Antibody mutations at a helix-and-loop surface of a DUF4160 protein

The binder, an antibody Fv, covers an acidic helical face and the neighbouring loops of a DUF4160 domain-containing protein from Flavobacteriales. Aromatic side chains sit among the acids, and one loop presents a proline and an arginine. Structures and binding effects alike are computed here, and none has been measured.

Target sequence: MRVLGTIPHPRFKIVAYTLENQFYVEIEAGPMKQCHKLHKEQAKNLEGIRQWLDETFLDETYQLFERMYTASQDSVKRHFKD

Starting design: VH: QVQLVQSGAEVKKPGSSVKVSCKASGGIIKNYDISWVRQAPGQGLEWMGWIAPLFGMTNYAQKFQGRVIITADESSNTAYMELNSLKSEDTAVYYCAKLKRVLDSSGRNLFSGGLDIWGQGTMVTVSS VL: DIVLTQTPLSLPVSLGDQASISCRSSQSVLGSNGYLYLHWYLQKPGQSPKLLIYKISNRASGVPDRFSGSGSGTDFTLKISRVEAEDLGVYFCSQDDWGVIYTFGAGTKLELK

A model of the two together, with the target as the first chain:
């Protein structure tokens, strides 16, 4: 797996990787990370990935990260007393 | 109605540090993006940095990188801004302000609402 | 490295006048394929700034409809259809990227003749 490029963003760290006929796009904010697979025939290149990472998708992703984090912290509280 | 109440005015010597507090009432600090903005006497507004307290993520203006530390404490419902190695040009009113989230049906530009609630400001004077 | 240039820096008016304030951004990149997060604030003497207009043309809660914002690309305008005494103060435009990294114009002082 090889780095194709990064996509600058004020809230996310976004890194795109290439392996065979797939792109792997990692989106990270704080302790939360998602990885997405895209066929190269769909996105074609880094610009296609950038188009796919539109504001609507990234807004929704940020809200999902908030929910994922809350669920994780609730589990921490049930099992790891601070 | 959310309110942000800041700590009182401070007089500091060059080379020292200041820590300004910003306490939320009518809301929970960890749910808000908080920016710190300063205004030197007779001058405009200058963004210093930002925190998203839920994740503890921060972003600092390059001018202040290495001198500013922005934190939040969930238990006291308070955000903080610490500015180190103070100089006379750091004399200013320091504001905390929260981002307005846009909660419409578009699903776009969630963070496009600007800074809707501001603290009252904290005057920091740096003089020998 | 965005610069917001406001004109005029001082705008003397009589009550009831129409007022117009301009904000110009140094970089067109923010207007290329995305939405600009451009806002207007009013700072009255001795007070904190208050959000007036967000995202170019949307009035914040409690802002009278005599205030309107418009613009595109690099050129933006705030208009007041009939100036009232409570409208006096300094107006700032600002720009941000996803609610982070704010830039402010130098301000426009709206004052009585």

Heavy-chain residues carry the prefix H:, light-chain residues L:, and target residues none. Numbering is sequential along each chain.

At the start, CDR-H2 lies against A29, G30, P31 and the helical residues Y62, F65, E66 and Y69. CDR-H3 follows the helix from E55 to E66, while CDR-L3 meets the H9–R11 loop. Each step mutates the incumbent, the best design so far, and is compared with it.

Step 1 combines H:D33E with H:F55L and is predicted to improve binding. In CDR-H1, the longer acid keeps the salt bridge to R11, although it comes close to the like charge of E66. In CDR-H2, leucine touches P31, Y62, F65, E66 and Y69 just as phenylalanine does, so this patch seems not to need an aromatic partner. The contacts do not explain the gain. Both mutations enter the incumbent.

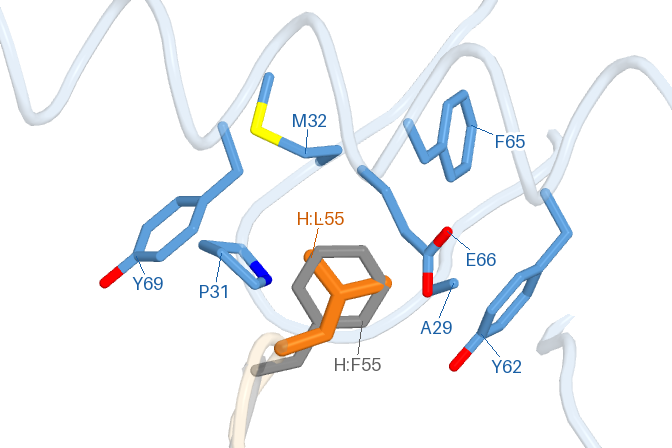
H:F55L among P31, Y62, F65, E66 and Y69, with the old side chain gray, the new one orange and target residues blue. Here and below, any dashes link polar atoms that lie close in one sampled model; the text counts only contacts that most of the models share.

With H:R101N and H:G107K in step 2, predicted affinity falls sharply. Both lie in CDR-H3. H:R101 forms a salt bridge with E66, whereas the shorter, neutral asparagine holds no steady contact. The lysine only grazes Q63, replacing the glycine's faint touch on D59. The lost charge pair is the likelier cause, and the incumbent stays.

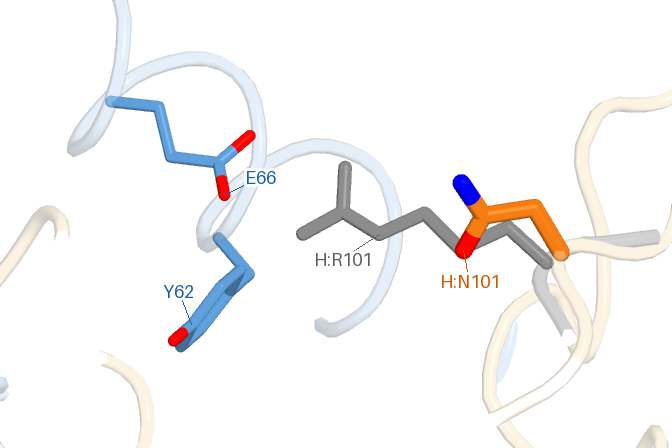
H:R101N beside Y62 and E66.

Step 3, H:L54N with H:N59Y in CDR-H2, is predicted to destabilize the complex greatly. Asparagine at H:54 still rests on E66, but tyrosine at H:59 gives up a hydrogen bond to the P10 backbone for a glancing contact. H:W50, H:L55 and H:M57 also lose packing on R11, P31 and Y62 respectively, suggesting that the whole loop sits less well. Neither mutation is kept.

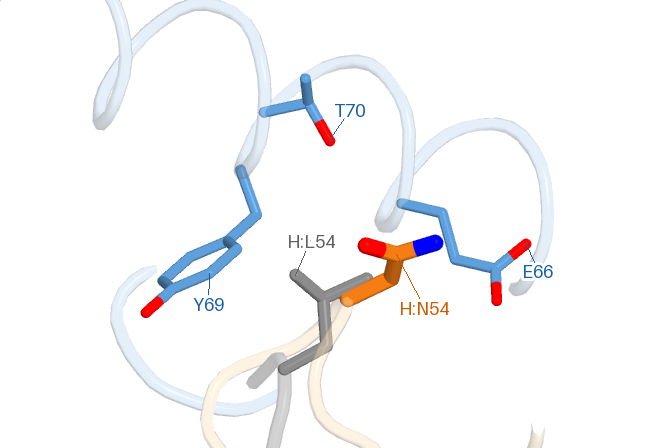
H:L54N near E66, Y69 and T70.

Step 4 puts L:D97L and L:G99L into CDR-L3, and the modelled interaction gets much weaker. In the incumbent, L:D97 lies against P10 and L:G99 brushes R11. The variant cannot be placed on the target with confidence, so its contacts are unknown. The leucines may reshape the loop, and both are dropped.

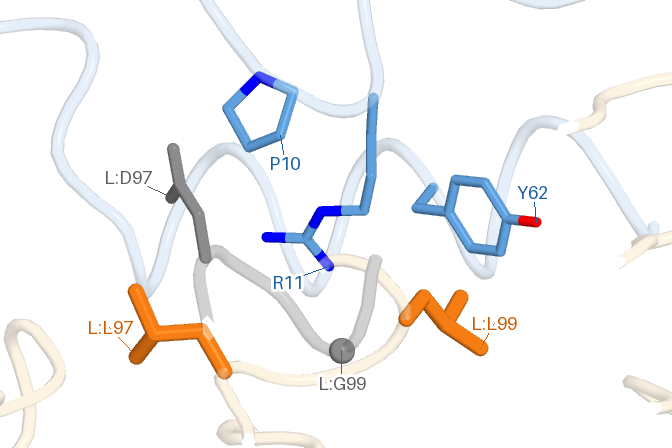
L:D97L and L:G99L with P10, R11 and Y62.

In step 5, L:W98N and L:V100Y are predicted to impair binding severely. The tryptophan spans H9, P10, R11, E55, L58 and D59 and makes a backbone hydrogen bond to R11, while the valine sits on P10 and R11. No reliable pose emerges. Either the polar asparagine or the bulky tyrosine could be a poor fit here, and the incumbent is unchanged.

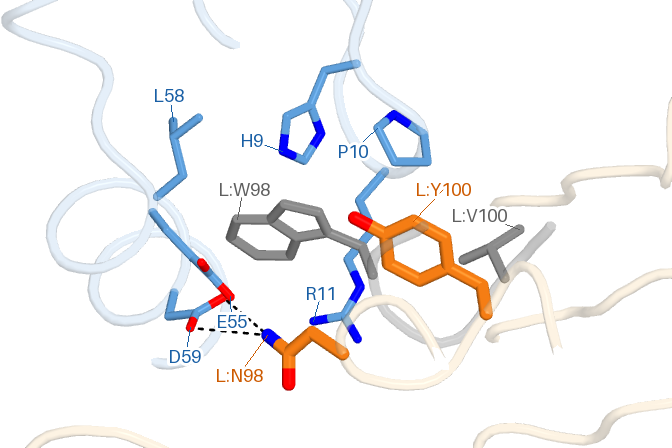
L:W98N and L:V100Y with H9, P10, R11, E55, L58 and D59.

Predicted affinity falls steeply in step 6, which pairs H:L54R with H:L110I. Arginine keeps the packing on E66 and adds a salt bridge to it. In CDR-H3, however, isoleucine loses the leucine's backbone hydrogen bond to D59 and its packing on D59 and Q63, perhaps because branching near the backbone alters the loop. H:L55 also leaves P31. Despite the new charge pair, the variant is discarded.

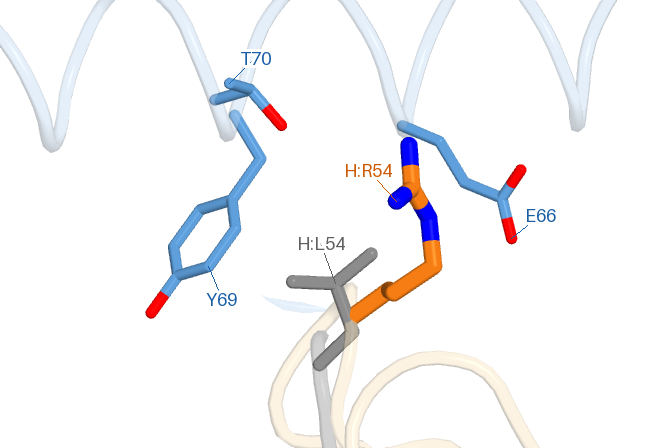
H:L54R near E66, Y69 and T70.

Step 7 makes H:L55F and H:L110R, and the modelled interaction gets weaker. The restored phenylalanine has the same partners as leucine. Arginine forms salt bridges with D59 and E60 and still touches Q63, but the backbone hydrogen bond to D59 goes. Matching the helix's charge is apparently not enough to offset that loss, the reversion or both. The incumbent holds.

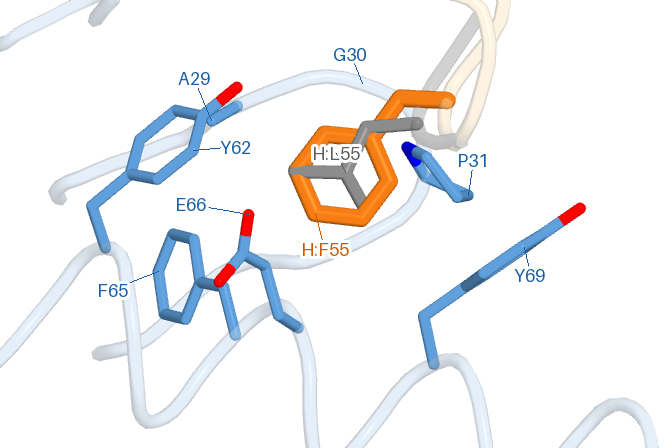
H:L55F among P31, Y62, F65, E66 and Y69.

H:L54P and H:L55G, in step 8, are predicted to destabilize the complex heavily. The two leucines together cover P31, Y62, F65, E66 and Y69, and the variant has no trustworthy placement. Proline restricts the backbone and glycine removes a side chain, so CDR-H2 probably loses both shape and hydrophobic surface. The leucines stay.

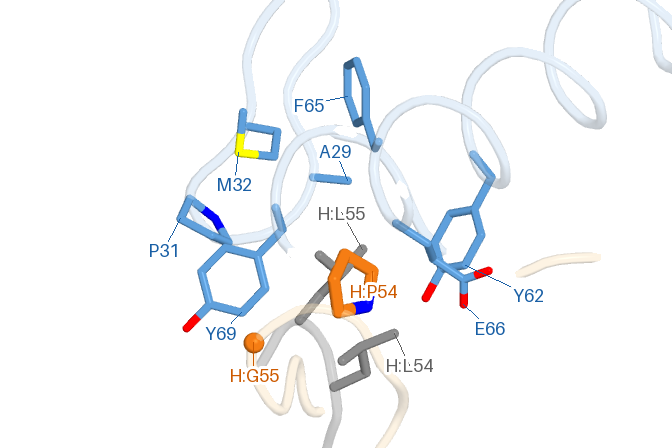
H:L54P and H:L55G laid onto the earlier design's pose, near P31, Y62, F65, E66 and Y69.

Step 9 brings H:G107D, H:N109V and L:I101L, and predicted affinity falls. The aspartate finds no steady partner and may be repelled by the acidic helix. Valine exchanges the asparagine's backbone hydrogen bond to D59 for packing on Q63. In CDR-L3, leucine only skims P10, where isoleucine sits firmly. Although L:W98 gains contact with F12, none of these is carried forward.

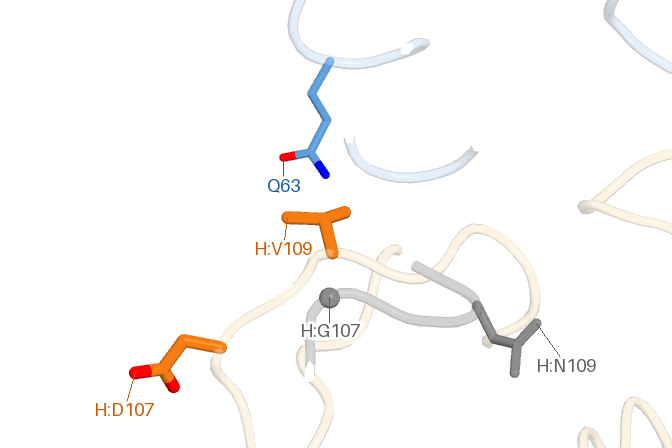
H:N109V and H:G107D with Q63, the old binder laid onto the new pose.

Step 10, with H:L54I and H:F111S, is predicted to impair binding greatly. Isoleucine stays on E66, but serine abandons the phenylalanine's packing on R11 and Y62 and merely brushes E55. H:R108 gains a salt bridge to E60 and L:Y35 a hydrogen bond to the E55 backbone, while the H:R101–E66, H:N109–D59 and L:W98–P10 contacts vanish. Losing a hydrophobic anchor at H:111 plausibly shifts the interface. The pair is rejected.

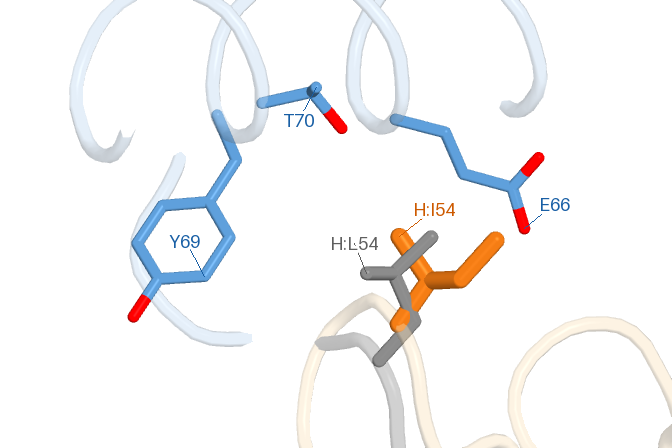
H:L54I near E66, Y69 and T70.

The modelled interaction gets far weaker with H:G107E, H:R108K and L:G99P in step 11. In the incumbent, H:R108 lies on T56 and the glycines lightly touch D59 and R11. The variant's pose is too uncertain to read. An added acid near D59 or a stiffened CDR-L3 could be responsible, and the incumbent remains.

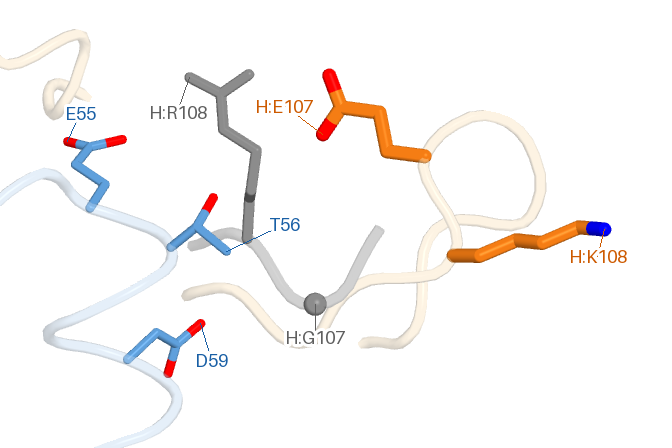
H:R108K and H:G107E laid onto the earlier design's pose, near E55, T56 and D59.

Step 12 combines H:N109I, H:F111L and L:W98A and is predicted to stabilize the complex. Isoleucine moves the backbone hydrogen bond at H:109 from D59 to Q63 and packs there. Leucine keeps R11 and Y62 and adds both packing and a backbone hydrogen bond to D59. Alanine sheds most of the tryptophan's reach, yet retains P10 and the backbone bond to R11.

Nearby, H:R108 forms a salt bridge with E60 and H:S112 a hydrogen bond with E55, while H:W50 leaves R11 and H:L110 loses its bond to D59. The smaller side chains may let CDR-H3 settle differently along the helix, though no single mutation can be credited. All three join the incumbent.

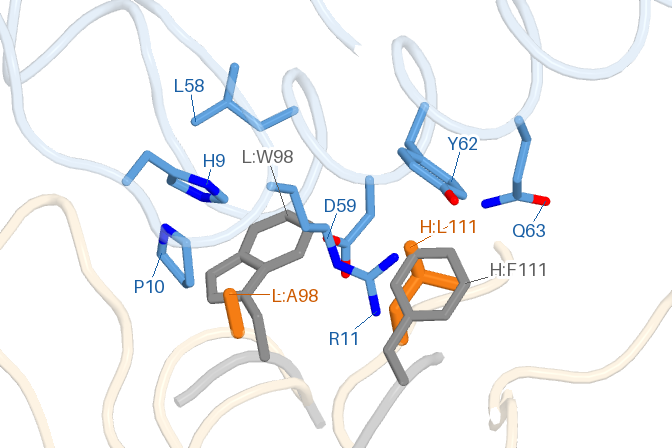
L:W98A and H:F111L with P10, R11, L58, D59 and Y62.

In step 13, H:M57I and L:Y37H make predicted affinity rise. Methionine reaches R11, A29, G30 and Y62, whereas isoleucine touches only A29, and H:W50 returns to R11. In CDR-L1, histidine keeps the tyrosine's hydrogen bond to E55 without its packing. L:N33 now rests on D54 and forms a backbone-to-backbone hydrogen bond with E55. The benefit may come from these neighbours fitting more closely. Both mutations are kept.

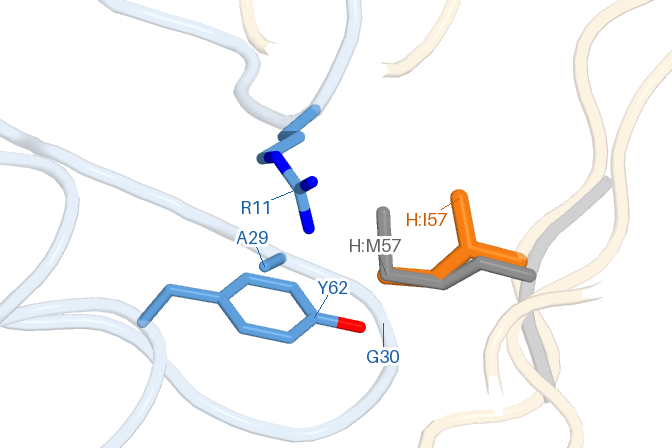
H:M57I with R11, A29, G30 and Y62.

Step 14 tries H:L54W with H:R108S, and predicted affinity falls a long way. In the incumbent, the leucine rests on E66 and Y69, and the arginine lies along T56 and E60, pairing with the latter's charge. No dependable pose is found. Tryptophan may crowd the helix, and serine cannot form the salt bridge. Neither is adopted.

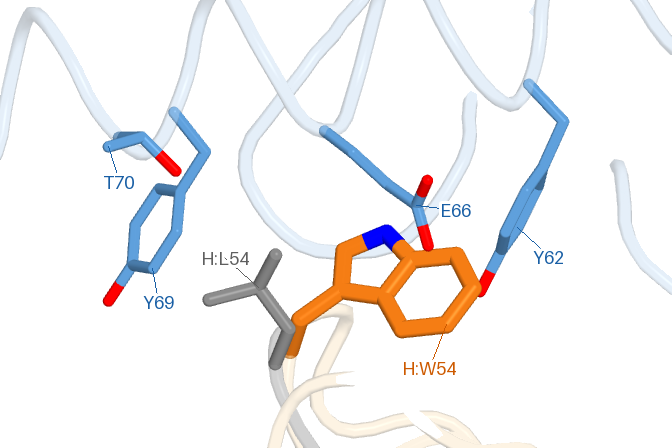
H:L54W laid onto the earlier design's pose, near Y62, E66, Y69 and T70.

Step 15, comprising H:E33D, H:L55F and L:A98G, is predicted to impair binding substantially. The two reversions keep their partners, and aspartate even avoids the close approach to E66. Glycine retains the backbone bond to R11 but loses P10. Contacts with Q63 pass from H:I109 to H:R108 and H:L110, and H:R108 leaves T56. The alanine's methyl group may matter, but undoing step 1 could contribute too. The incumbent stands.

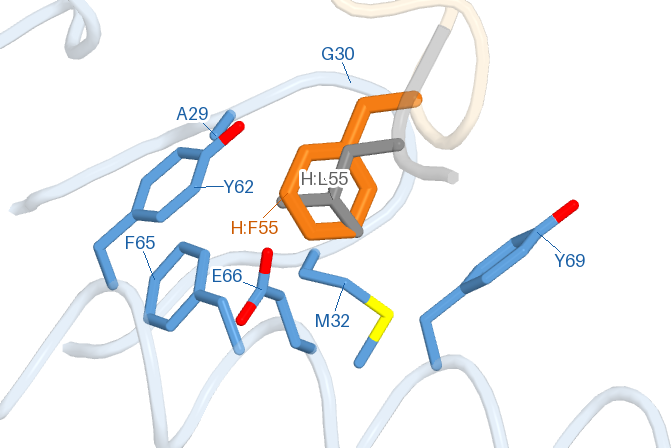
H:L55F near Y62, F65, E66 and Y69.

H:L111N and L:G99L in step 16 are predicted to destabilize the complex strongly. Asparagine loses all the leucine's contacts with R11, D59 and Y62, while L:L99 gains packing on R11. H:I109 replaces H:R108 on T56 and loses its bond to Q63, and H:L55 leaves P31. As in step 10, a polar residue seems unable to anchor H:111. Both mutations are dropped.

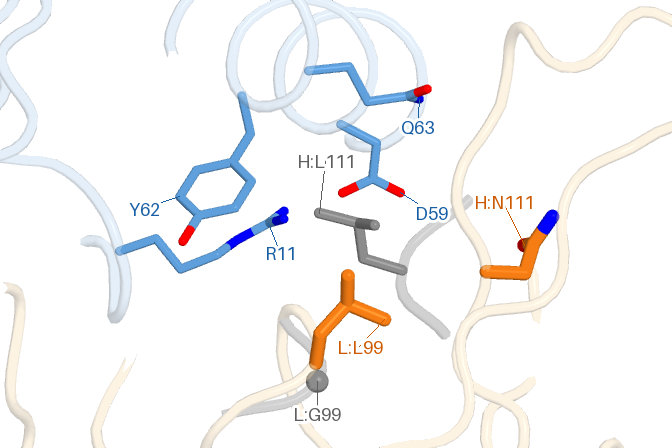
H:L111N and L:G99L with R11, D59, Y62 and Q63.

With H:N59S, H:L111D and L:G34Y in step 17, the modelled interaction gets much weaker. Serine loses the hydrogen bond to the P10 backbone. Aspartate at H:111 holds none of the leucine's partners, possibly repelled by D59. In CDR-L1, a faint touch on E55 becomes one on R50, and adjacent L:N33 loses R50, D54 and E55. With losses in several loops, blame cannot be assigned. The incumbent is retained.

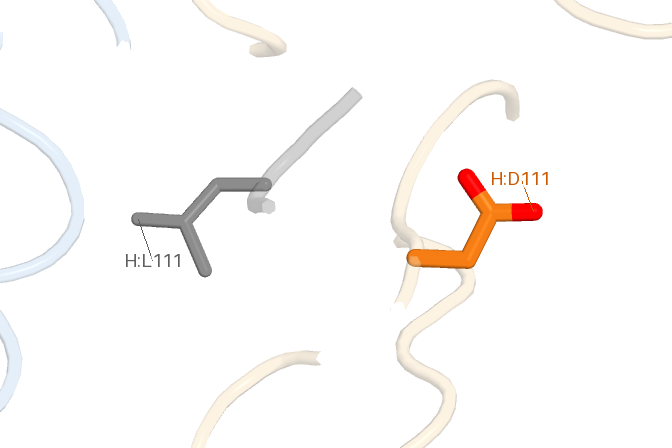
H:L111D with the old binder laid onto the new pose and no target residue close enough to draw.

Step 18 introduces H:L55H, H:I57W and H:R101H, and predicted affinity falls sharply. These replace the leucine on the aromatic patch, the isoleucine on A29 and the arginine paired with E66. The variant's placement is unreliable, but added polarity, added bulk and lost charge are all plausible causes. None is kept.

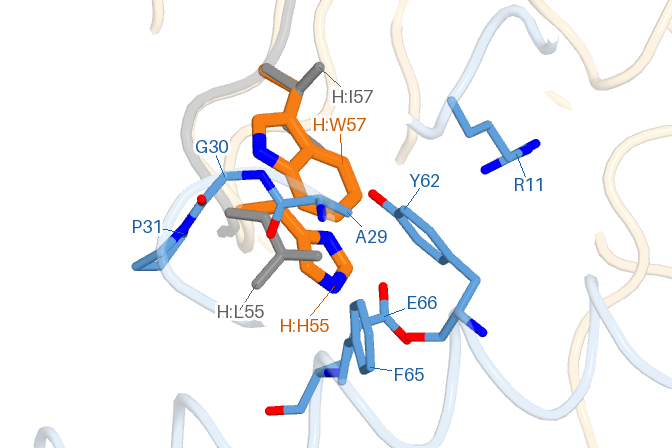
H:L55H and H:I57W laid onto the earlier design's pose, near A29, P31, Y62, F65 and E66.

The best design overall comes from step 13 and carries H:D33E, H:F55L, H:M57I, H:N109I, H:F111L, L:Y37H and L:W98A. Its interface is modelled with confidence, and it is predicted to bind far better than the start.

Final design: VH: QVQLVQSGAEVKKPGSSVKVSCKASGGIIKNYEISWVRQAPGQGLEWMGWIAPLLGITNYAQKFQGRVIITADESSNTAYMELNSLKSEDTAVYYCAKLKRVLDSSGRILLSGGLDIWGQGTMVTVSS VL: DIVLTQTPLSLPVSLGDQASISCRSSQSVLGSNGYLHLHWYLQKPGQSPKLLIYKISNRASGVPDRFSGSGSGTDFTLKISRVEAEDLGVYFCSQDDAGVIYTFGAGTKLELK

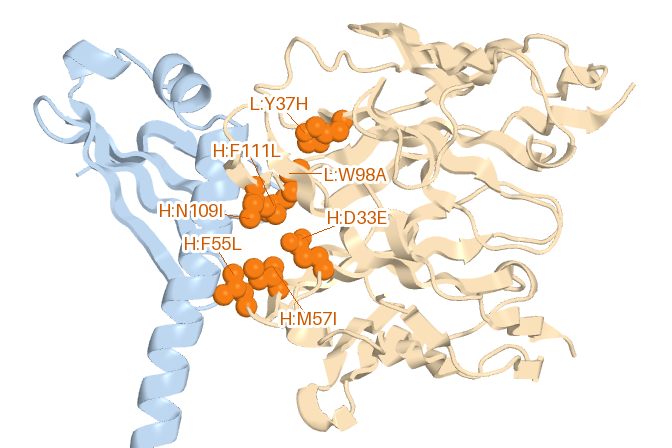
The final complex, target pale blue and binder pale orange, with side chains that differ from the start as orange spheres.

Against this target, the predictions favor medium-sized hydrophobic side chains: leucines at H:54 and H:55 on the patch around P31, Y62, F65 and Y69, leucine at H:111 against R11, D59 and Y62, and isoleucines on A29 and Q63. Around them, they favor an acid at H:33 for R11 and arginines at H:101 and H:108 for E66 and E60. H:N59 supplies a hydrogen bond to the P10 backbone, and H:S112, L:N33 and L:H37 supply them to E55. Alanine suffices at L:98, keeping P10 and the backbone bond to R11.

The predictions disfavor polar residues at H:111, replacing H:R101 or H:N59, and substituting the glycines at H:107 and L:99. Extra arginines at H:54 or H:110 form salt bridges without a predicted gain. Because every step changes several residues, these preferences are inferences from combinations.